Scientist: Which surface of the target does the binder cover?

Colleague: The target is a glutaredoxin from a Rickettsiales bacterium, and the binder is a nanobody. It covers a patch with three characters: a helix face with two lysines beside a small greasy spot, a strand offering an acidic and a greasy side chain, and loops that combine greasy residues with an acidic stretch. The structures and every effect on binding discussed here are computed: they are presumably sensible guesses from a structure prediction model, not measured results.

Scientist: Here are the sequences, each numbered straight along its chain, so the nanobody numbers are not a standard antibody scheme.

Target: MKKISIFTSLICPYCTTAKKVLVEQGHDYREIIVDGDQNSKNIMIKKSGGRKTVPQIFIDDFHIGGCEDLINAVNTGFFDKKINEK

Starting nanobody, the first template: EVQLVESGGGQVETGGSLRLSCQASGSTSSILPMAWFRQRPGKEREFVATITISNGRTTYGSSVKGRFTISRDNAKSTVYLQMNSLKPEDTAVYYCYARDLFNPSWGQGTQVTVSS

A model of the two together, with the target as the first chain:
Amino acid sequence: MKKISIFTSLICPYCTTAKKVLVEQGHDYREIIVDGDQNSKNIMIKKSGGRKTVPQIFIDDFHIGGCEDLINAVNTGFFDKKINEK
Amino acid sequence: EVQLVESGGGQVETGGSLRLSCQASGSTSSILPMAWFRQRPGKEREFVATITISNGRTTYGSSVKGRFTISRDNAKSTVYLQMNSLKPEDTAVYYCYARDLFNPSWGQGTQVTVSS
């Protein structure tokens, strides 16, 4: 089963929106809060190929992107394609 | 709805210590992280410390690391901020923060004033 993770900050309206989108689509996810956690922030930056902002959403190791990227992926069917691969 | 009440603020001299408390009440069963933020005069609210409820993991803002310690008493639904080696730059209103899945809650704040 593929695992969804999202890197967030505590005060982050886009993070709230992204989490609501995941819930509305019926998906569980693991939230990784980067506030005061440089190690988690560095992992986010490395896994995203350099993105320093939150949120960042992943399906296993595949980078979906930020909030806008997630919404686009859901609306186009790309998110469902990726979660259901293999 | 979660309600948060901070206490323990006050005036203290440079080098002194204070312990802030934040008691959560109401619908507390779904709270995940709790945190402290502060707003210094003329500045935006900034992150101070957080503790996760599930495993007690703590993280700190760089300006307070090594001087402040966040802790929790699970039985009392209370989070503490032990502030040591206080500096005038720590003068601020300190806010308790809690979040259930989506919905943030803020305390009304407690003033900490550190005199020279």

Scientist: How does the starting nanobody sit on that surface?

Colleague: In the model, its CDR3 does much of the work. Phe102 lies against the target's Lys19, Lys20 and Val23, Arg99 forms a salt bridge with Glu31 despite having Lys19 nearby, and Tyr97 covers Leu10 while hydrogen-bonding to its backbone. In CDR2, the Thr59 side chain hydrogen-bonds to the backbone of Asp35. Pro33 in CDR1 touches Leu10 and Ile33, and framework residues Phe37, Phe47 and Trp106 cover the greasy loop around Leu10 and Ile11.

Scientist: The first candidate carries L32K/R57K, in CDR1 and CDR2. What happens?

Colleague: The modelled interaction gets much stronger, so both mutations enter the template. Arg57 only grazed the target's Asp37, whereas Lys57 forms a salt bridge with it. Residue 32 has no steady contact before or after. The backbone of Leu101 also gains a hydrogen bond to Lys19. Opposite charges pairing at Asp37 may help, but the two mutations came together, so neither can claim the gain.

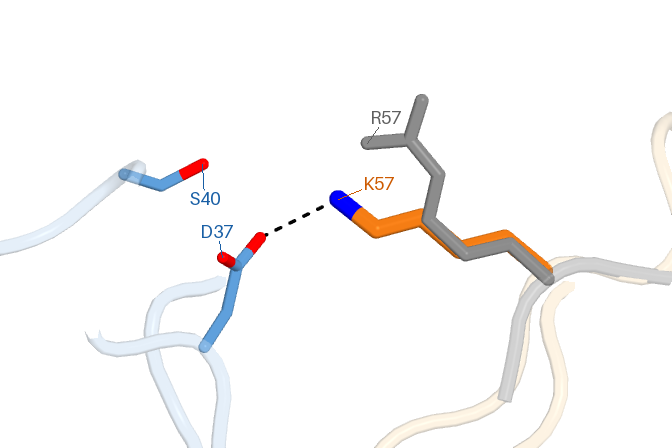
Close-up of R57K near the target's Asp37 and Ser40, with the old side chain in gray, the new one in orange and the target's residues in blue. Only one of the repeated predictions is pictured each time, with dashes for its possible hydrogen bonds; the description keeps to bonds found in a majority of the models.

Scientist: Next is R99H/F102H, two histidines in CDR3. How does it compare with the template?

Colleague: It is strongly disfavored by the calculation, and the template stays. Arg99 was paired with Glu31, and Phe102 lay on Thr16, Lys19, Lys20 and Val23. The model finds no reliable placement for the double mutant, so there are no new contacts to interpret. Histidine is smaller than phenylalanine and less firmly charged than arginine, which may hurt at both places, but the pair can't be separated.

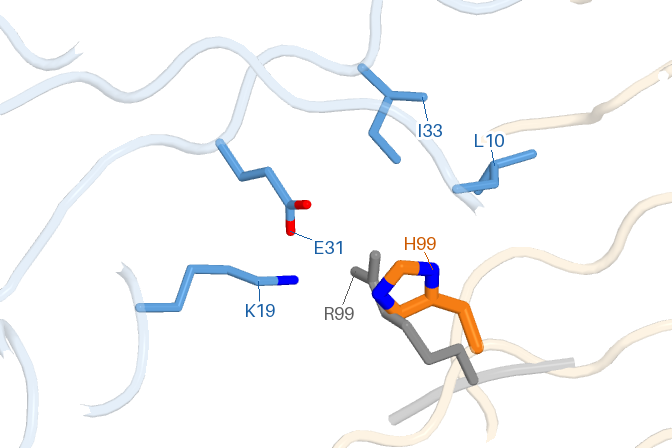
Close-up of R99H, laid onto the earlier design's pose, with the target's Leu10, Lys19, Glu31 and Ile33.

Scientist: What does Y97L do, in CDR3 over the target's Leu10?

Colleague: The modelled interaction gets weaker, and the mutation is dropped. Tyr97 both covered Leu10 and hydrogen-bonded to its backbone; Leu97 rests on Ile11 instead. New contacts appear elsewhere, including a hydrogen bond from Arg99 to the backbone of Ser9, yet they don't make up the difference. Leucine's side chain can't hydrogen-bond, which probably accounts for part of the loss.

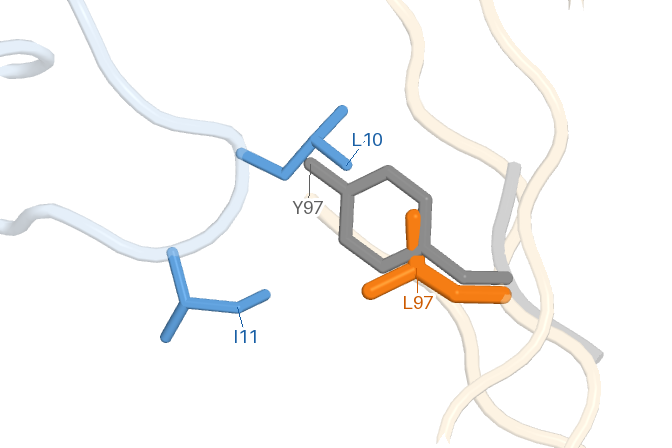
Close-up of Y97L with the target's Leu10 and Ile11.

Scientist: And T59R, in CDR2 beside the acidic loop?

Colleague: Disfavored by the calculation, so Thr59 remains. Arg59 does form a salt bridge with Asp37, but Lys57 loses its own bridge to that same residue, and the hydrogen bond from Thr59 to the backbone of Asp35 disappears. The likely reading is that the new charge replaces an existing pairing rather than adding one.

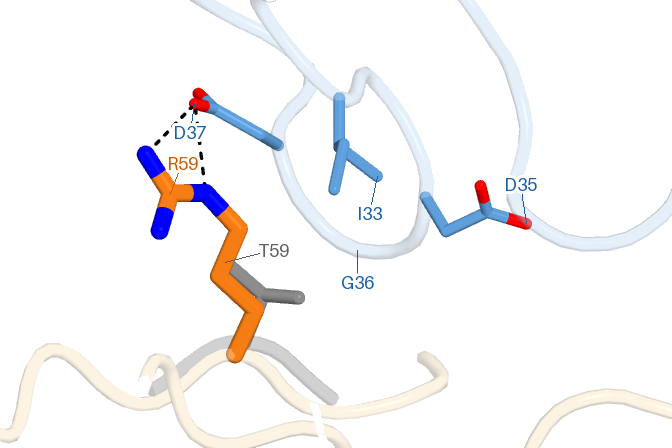
Close-up of T59R with the target's Ile33, Asp35, Gly36 and Asp37.

Scientist: F102S puts a small polar residue where CDR3 meets the helix. What is the result?

Colleague: A much weaker modelled interaction, and the template is unchanged. Phe102 spread over Thr16, Lys19, Lys20 and Val23, while Ser102 reaches only Lys20. Thr50 picks up a contact with Leu10, which doesn't compensate. Serine is probably too small to cover this patch.

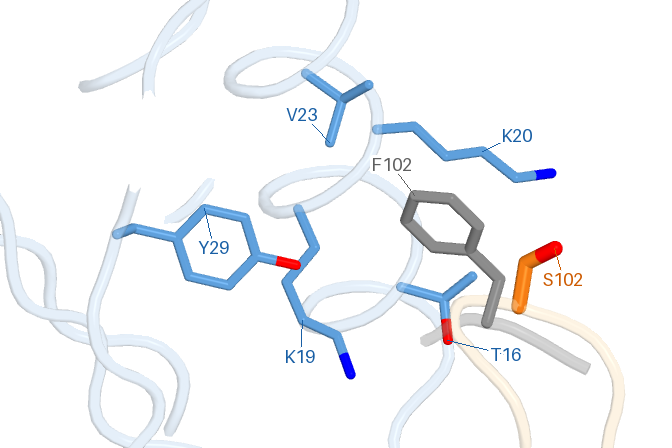
Close-up of F102S with the target's Thr16, Lys19, Lys20, Val23 and Tyr29.

Scientist: K57D reverses the charge facing Asp37. How does it fare?

Colleague: The calculation disfavors it heavily, and Lys57 stays. Its salt bridge with Asp37 is gone, Asp57 has no steady contact, and the whole binder shifts. The Leu101 backbone loses its hydrogen bond to Lys19, and Phe102 no longer reaches Thr16. Two negative charges facing each other would be expected to repel.

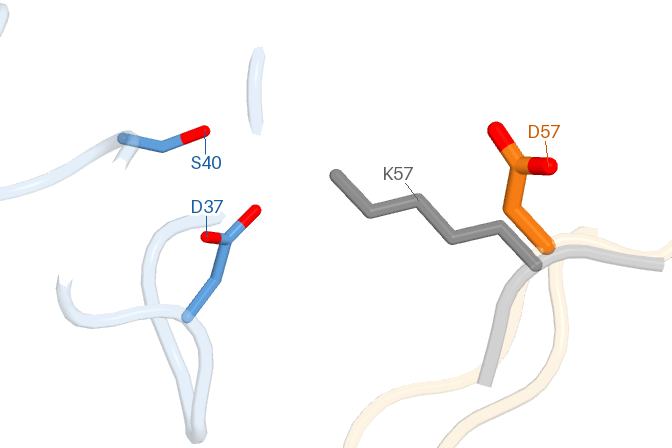
Close-up of K57D with the target's Asp37 and Ser40.

Scientist: R99E/F102E places two acids near the target's lysines. Does the model like that?

Colleague: No, the predicted interaction is far weaker, and neither mutation is kept. Glu99 does find partners, a salt bridge with Lys19 and a hydrogen bond to Thr16, but Arg99's bridge to Glu31 is lost. Glu102 just grazes Lys20 where Phe102 had broad cover. The pose moves, and Leu101 loses its bond to Lys19. The new charge pairing apparently can't repay what is given up, though this candidate doesn't say which mutation costs more.

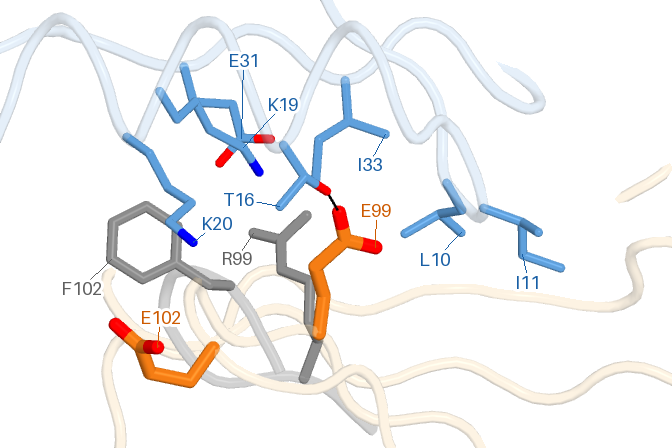
Close-up of R99E/F102E with target residues including Thr16, Lys19, Lys20 and Glu31.

Scientist: Then take F102E alone, with Arg99 intact.

Colleague: It too is disfavored by a wide margin, and Phe102 stays. Glu102 gains a salt bridge with Lys19 and a hydrogen bond to Tyr29, but contact with Thr16, Lys20 and Val23 goes, the pose shifts, and the Leu101 bond to Lys19 is lost again. A lysine nearby seems not to be enough reason for an acid here; the greasy, aromatic cover appears to matter more.

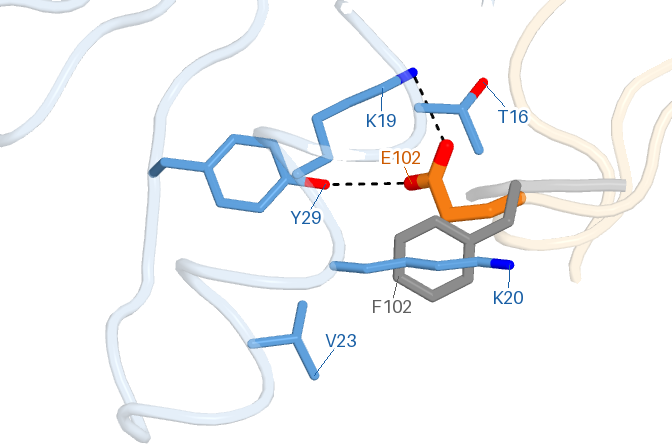
Close-up of F102E with the target's Thr16, Lys19, Lys20, Val23 and Tyr29.

Scientist: T59R/L101D combines the CDR2 arginine with an acid in CDR3. What comes out?

Colleague: The modelled interaction weakens greatly, and the template holds. In the template, Thr59 bonds to the backbone of Asp35 and the Leu101 backbone bonds to Lys19. The double mutant has no placement firm enough to read, so the contacts can't explain the result. T59R alone cost less than this, but L101D has not been seen by itself.

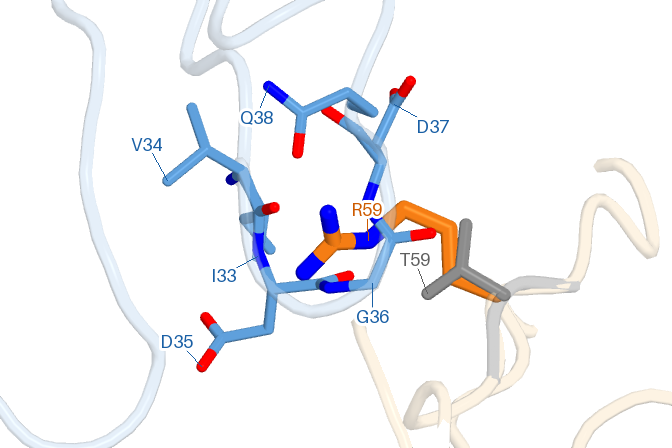
Close-up of T59R, laid onto the earlier design's pose, with target residues including Asp35, Gly36 and Asp37.

Scientist: L101V/F102Y keeps one residue greasy and the other aromatic. How does that compare?

Colleague: The calculation puts it far below the template, which is unchanged. Val101 merely brushes Lys19 and Tyr29, without the backbone hydrogen bond to Lys19 that Leu101 had. Tyr102 keeps Lys20 and Val23 but loses Thr16 and Lys19. The lost contacts fit a weaker interface, but the two mutations can't be told apart.

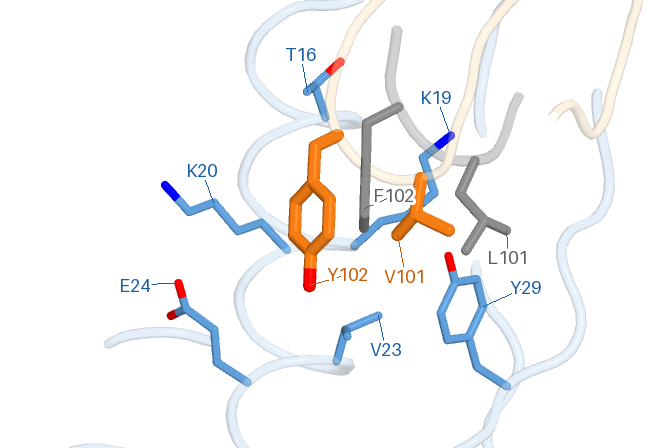
Close-up of L101V/F102Y with target residues including Lys19, Lys20, Val23 and Tyr29.

Scientist: P33V swaps one greasy CDR1 residue for another. What does the model say?

Colleague: The modelled interaction gets stronger, so Val33 joins Lys32 and Lys57 in the template. The contacts don't explain why: Val33 touches Leu10 and Ile33 more lightly than Pro33 did, and Thr59 loses its contact with Asp37 while keeping its hydrogen bond to the backbone of Asp35.

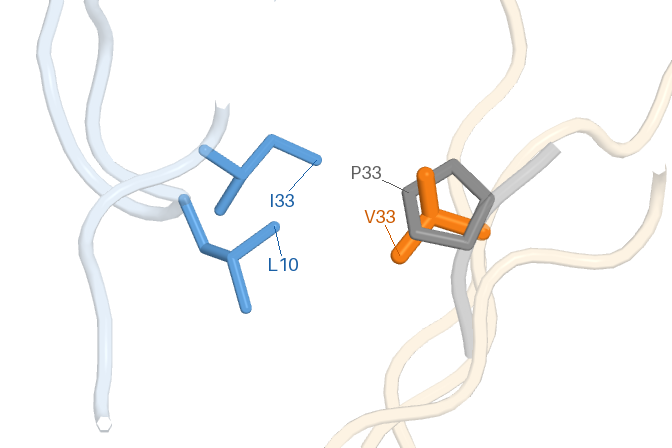
Close-up of P33V with the target's Leu10 and Ile33.

Scientist: On this new template, F102Q offers a longer polar side chain than serine. How does it do?

Colleague: It gives a weaker predicted interaction, and Phe102 stays. Phe102 now covers Lys19, Lys20 and Val23; Gln102 keeps only Lys20. Thr59 regains its contact with Asp37, without rescuing the candidate. A polar chain is probably a poor replacement for a broad aromatic ring here.

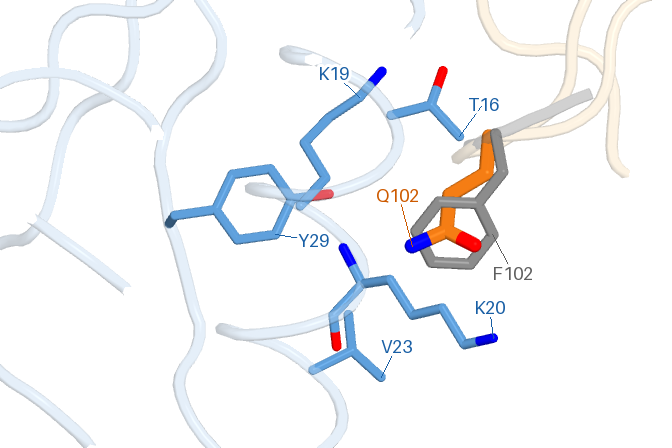
Close-up of F102Q with the target's Thr16, Lys19, Lys20, Val23 and Tyr29.

Scientist: What about Y97F/F102V, which keeps both CDR3 positions greasy?

Colleague: The calculation disfavors the pair, and the template stands. Phe97 still covers Leu10 but lacks the hydroxyl, and the hydrogen bond to the Leu10 backbone is gone. Val102 holds Lys19 and Lys20 but loses Val23. Either change could contribute to the loss, and nothing here divides it between them.

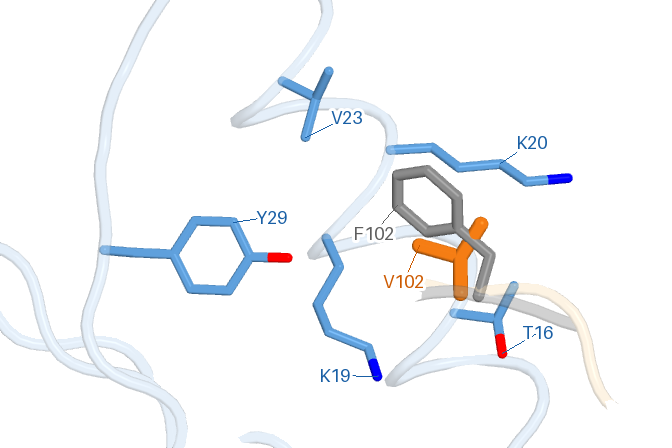
Close-up of F102V with the target's Thr16, Lys19, Lys20, Val23 and Tyr29.

Scientist: K57M removes the charge at 57 but keeps a long side chain. Does that matter?

Colleague: Hardly: the predicted strength is about the same, and with no gain, Lys57 stays. The salt bridge with Asp37 is replaced by a faint touch from Met57. The bridge itself therefore seems to add little, which suggests that K57D suffered from its negative charge more than from losing the bridge.

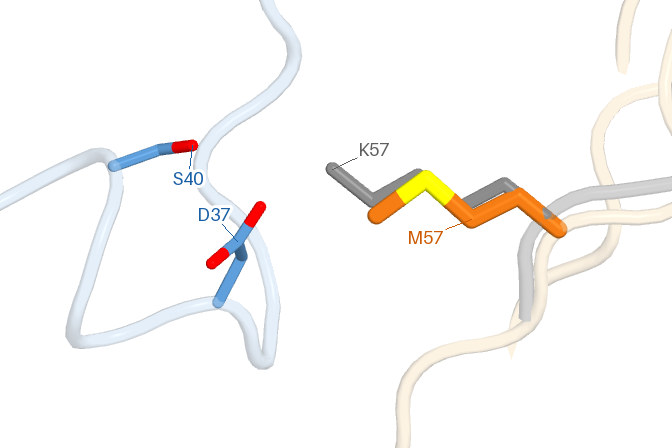
Close-up of K57M with the target's Asp37 and Ser40.

Scientist: K57N/Y97H changes CDR2 and CDR3 together. What is the verdict?

Colleague: A much weaker modelled interaction, so neither is adopted. Lys57 had its bridge to Asp37, and Tyr97 its cover and hydrogen bond at Leu10. No dependable pose emerges for the mutant, so its contacts can't be compared, and the loss can't be assigned to either position.

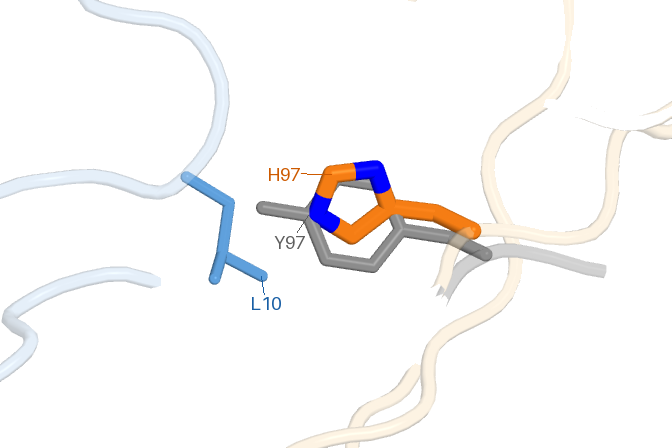
Close-up of Y97H with the target's Leu10.

Scientist: And Y97L/R99S, which revisits Leu97 with a small residue at 99?

Colleague: Strongly disfavored, and the template is kept. Leu97 grazes Ile11 and loses the Leu10 bond, Ser99 has no steady contact where Arg99 bridged Glu31, and Phe47 comes away from Leu10. Y97L alone was a smaller setback on the earlier template, so losing the arginine's charge may add to the damage.

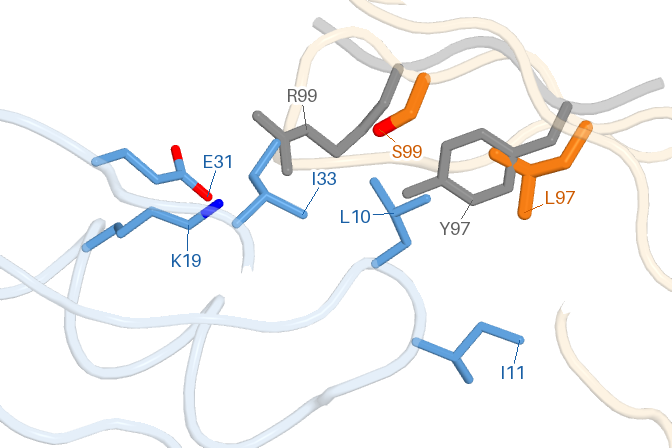
Close-up of Y97L/R99S with target residues including Leu10, Ile11, Lys19 and Glu31.

Scientist: K57Y/T59R puts an aromatic beside the CDR2 arginine. Where does it land?

Colleague: Far below the template in predicted strength, so Lys57 and Thr59 both remain. They supplied the bridge to Asp37 and the hydrogen bond to the Asp35 backbone. The model can't settle on a pose for the mutant, so the contacts give no cause. Arg59 has already done poorly alone, but K57Y is untested by itself.

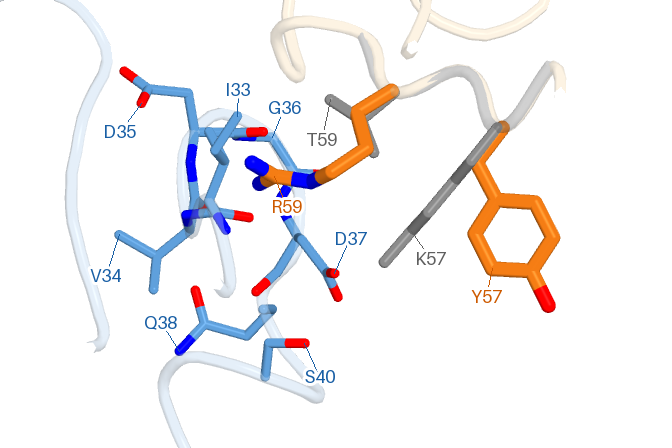
Close-up of K57Y/T59R, laid onto the earlier design's pose, with target residues including Asp35, Gly36 and Asp37.

Scientist: R99V changes the CDR3 arginine on its own. What does that show?

Colleague: The modelled interaction becomes much weaker, and Arg99 stays. Val99 makes no steady contact, so the salt bridge with Glu31 is gone; Thr59 touching Asp37 again doesn't offset it. Valine can't pair with an acid, which probably explains much of the loss, and here no second mutation blurs the picture.

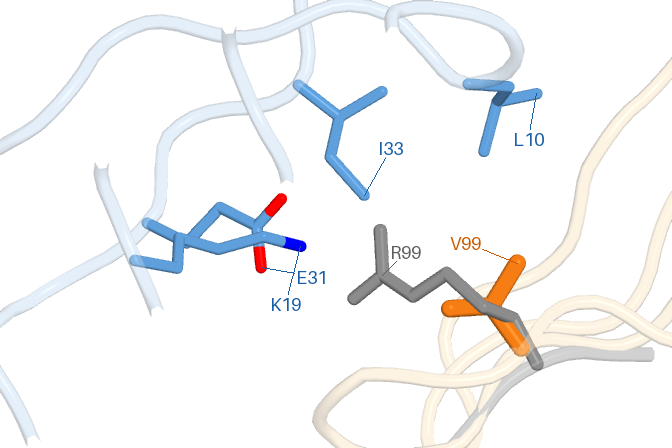
Close-up of R99V with the target's Leu10, Lys19, Glu31 and Ile33.

Scientist: So which design ends up on top?

Colleague: The template with L32K, R57K and P33V, which the calculation favors strongly over the starting nanobody.

Final nanobody: EVQLVESGGGQVETGGSLRLSCQASGSTSSIKVMAWFRQRPGKEREFVATITISNGKTTYGSSVKGRFTISRDNAKSTVYLQMNSLKPEDTAVYYCYARDLFNPSWGQGTQVTVSS

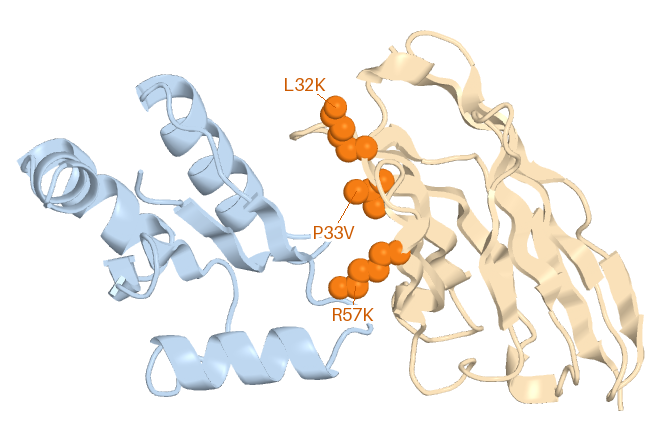
The whole final complex, with the target in pale blue, the binder in pale orange and the side chains that differ from the start as orange spheres.

Scientist: What does this target want from a binder, then?

Colleague: The predictions favor a large aromatic at 102, against the helix around Lys19, Lys20 and Val23. Phenylalanine beats serine, glutamine and glutamate there, each tried alone; tyrosine, valine and histidine failed only in pairs, so they are less clearly excluded. At 99 they favor arginine, to pair with Glu31. Valine alone is costly, and serine, histidine and glutamate all sit in losing pairs.

At 97, tyrosine suits Leu10 by combining greasy cover with a hydrogen bond. Leucine alone is worse, while phenylalanine and histidine were seen only in combinations. At 59, the small, hydrogen-bonding threonine is preferred to arginine, even with Asp37 close by. Position 57 is more forgiving: lysine and methionine come out level, but aspartate should be avoided beside that acidic loop.

Some points stay open. Valine at 33 is favored over proline for reasons the contacts don't reveal, and the benefit of L32K/R57K can't be divided. Leu101 offers a backbone hydrogen bond to Lys19, but its replacements came only in pairs. Phe37, Phe47 and Trp106 cover the greasy loop and were never varied, so keeping them is the cautious choice. Overall, the predictions favor aromatic cover on the helix and Leu10, a positive charge for Glu31, and no acid facing Asp37.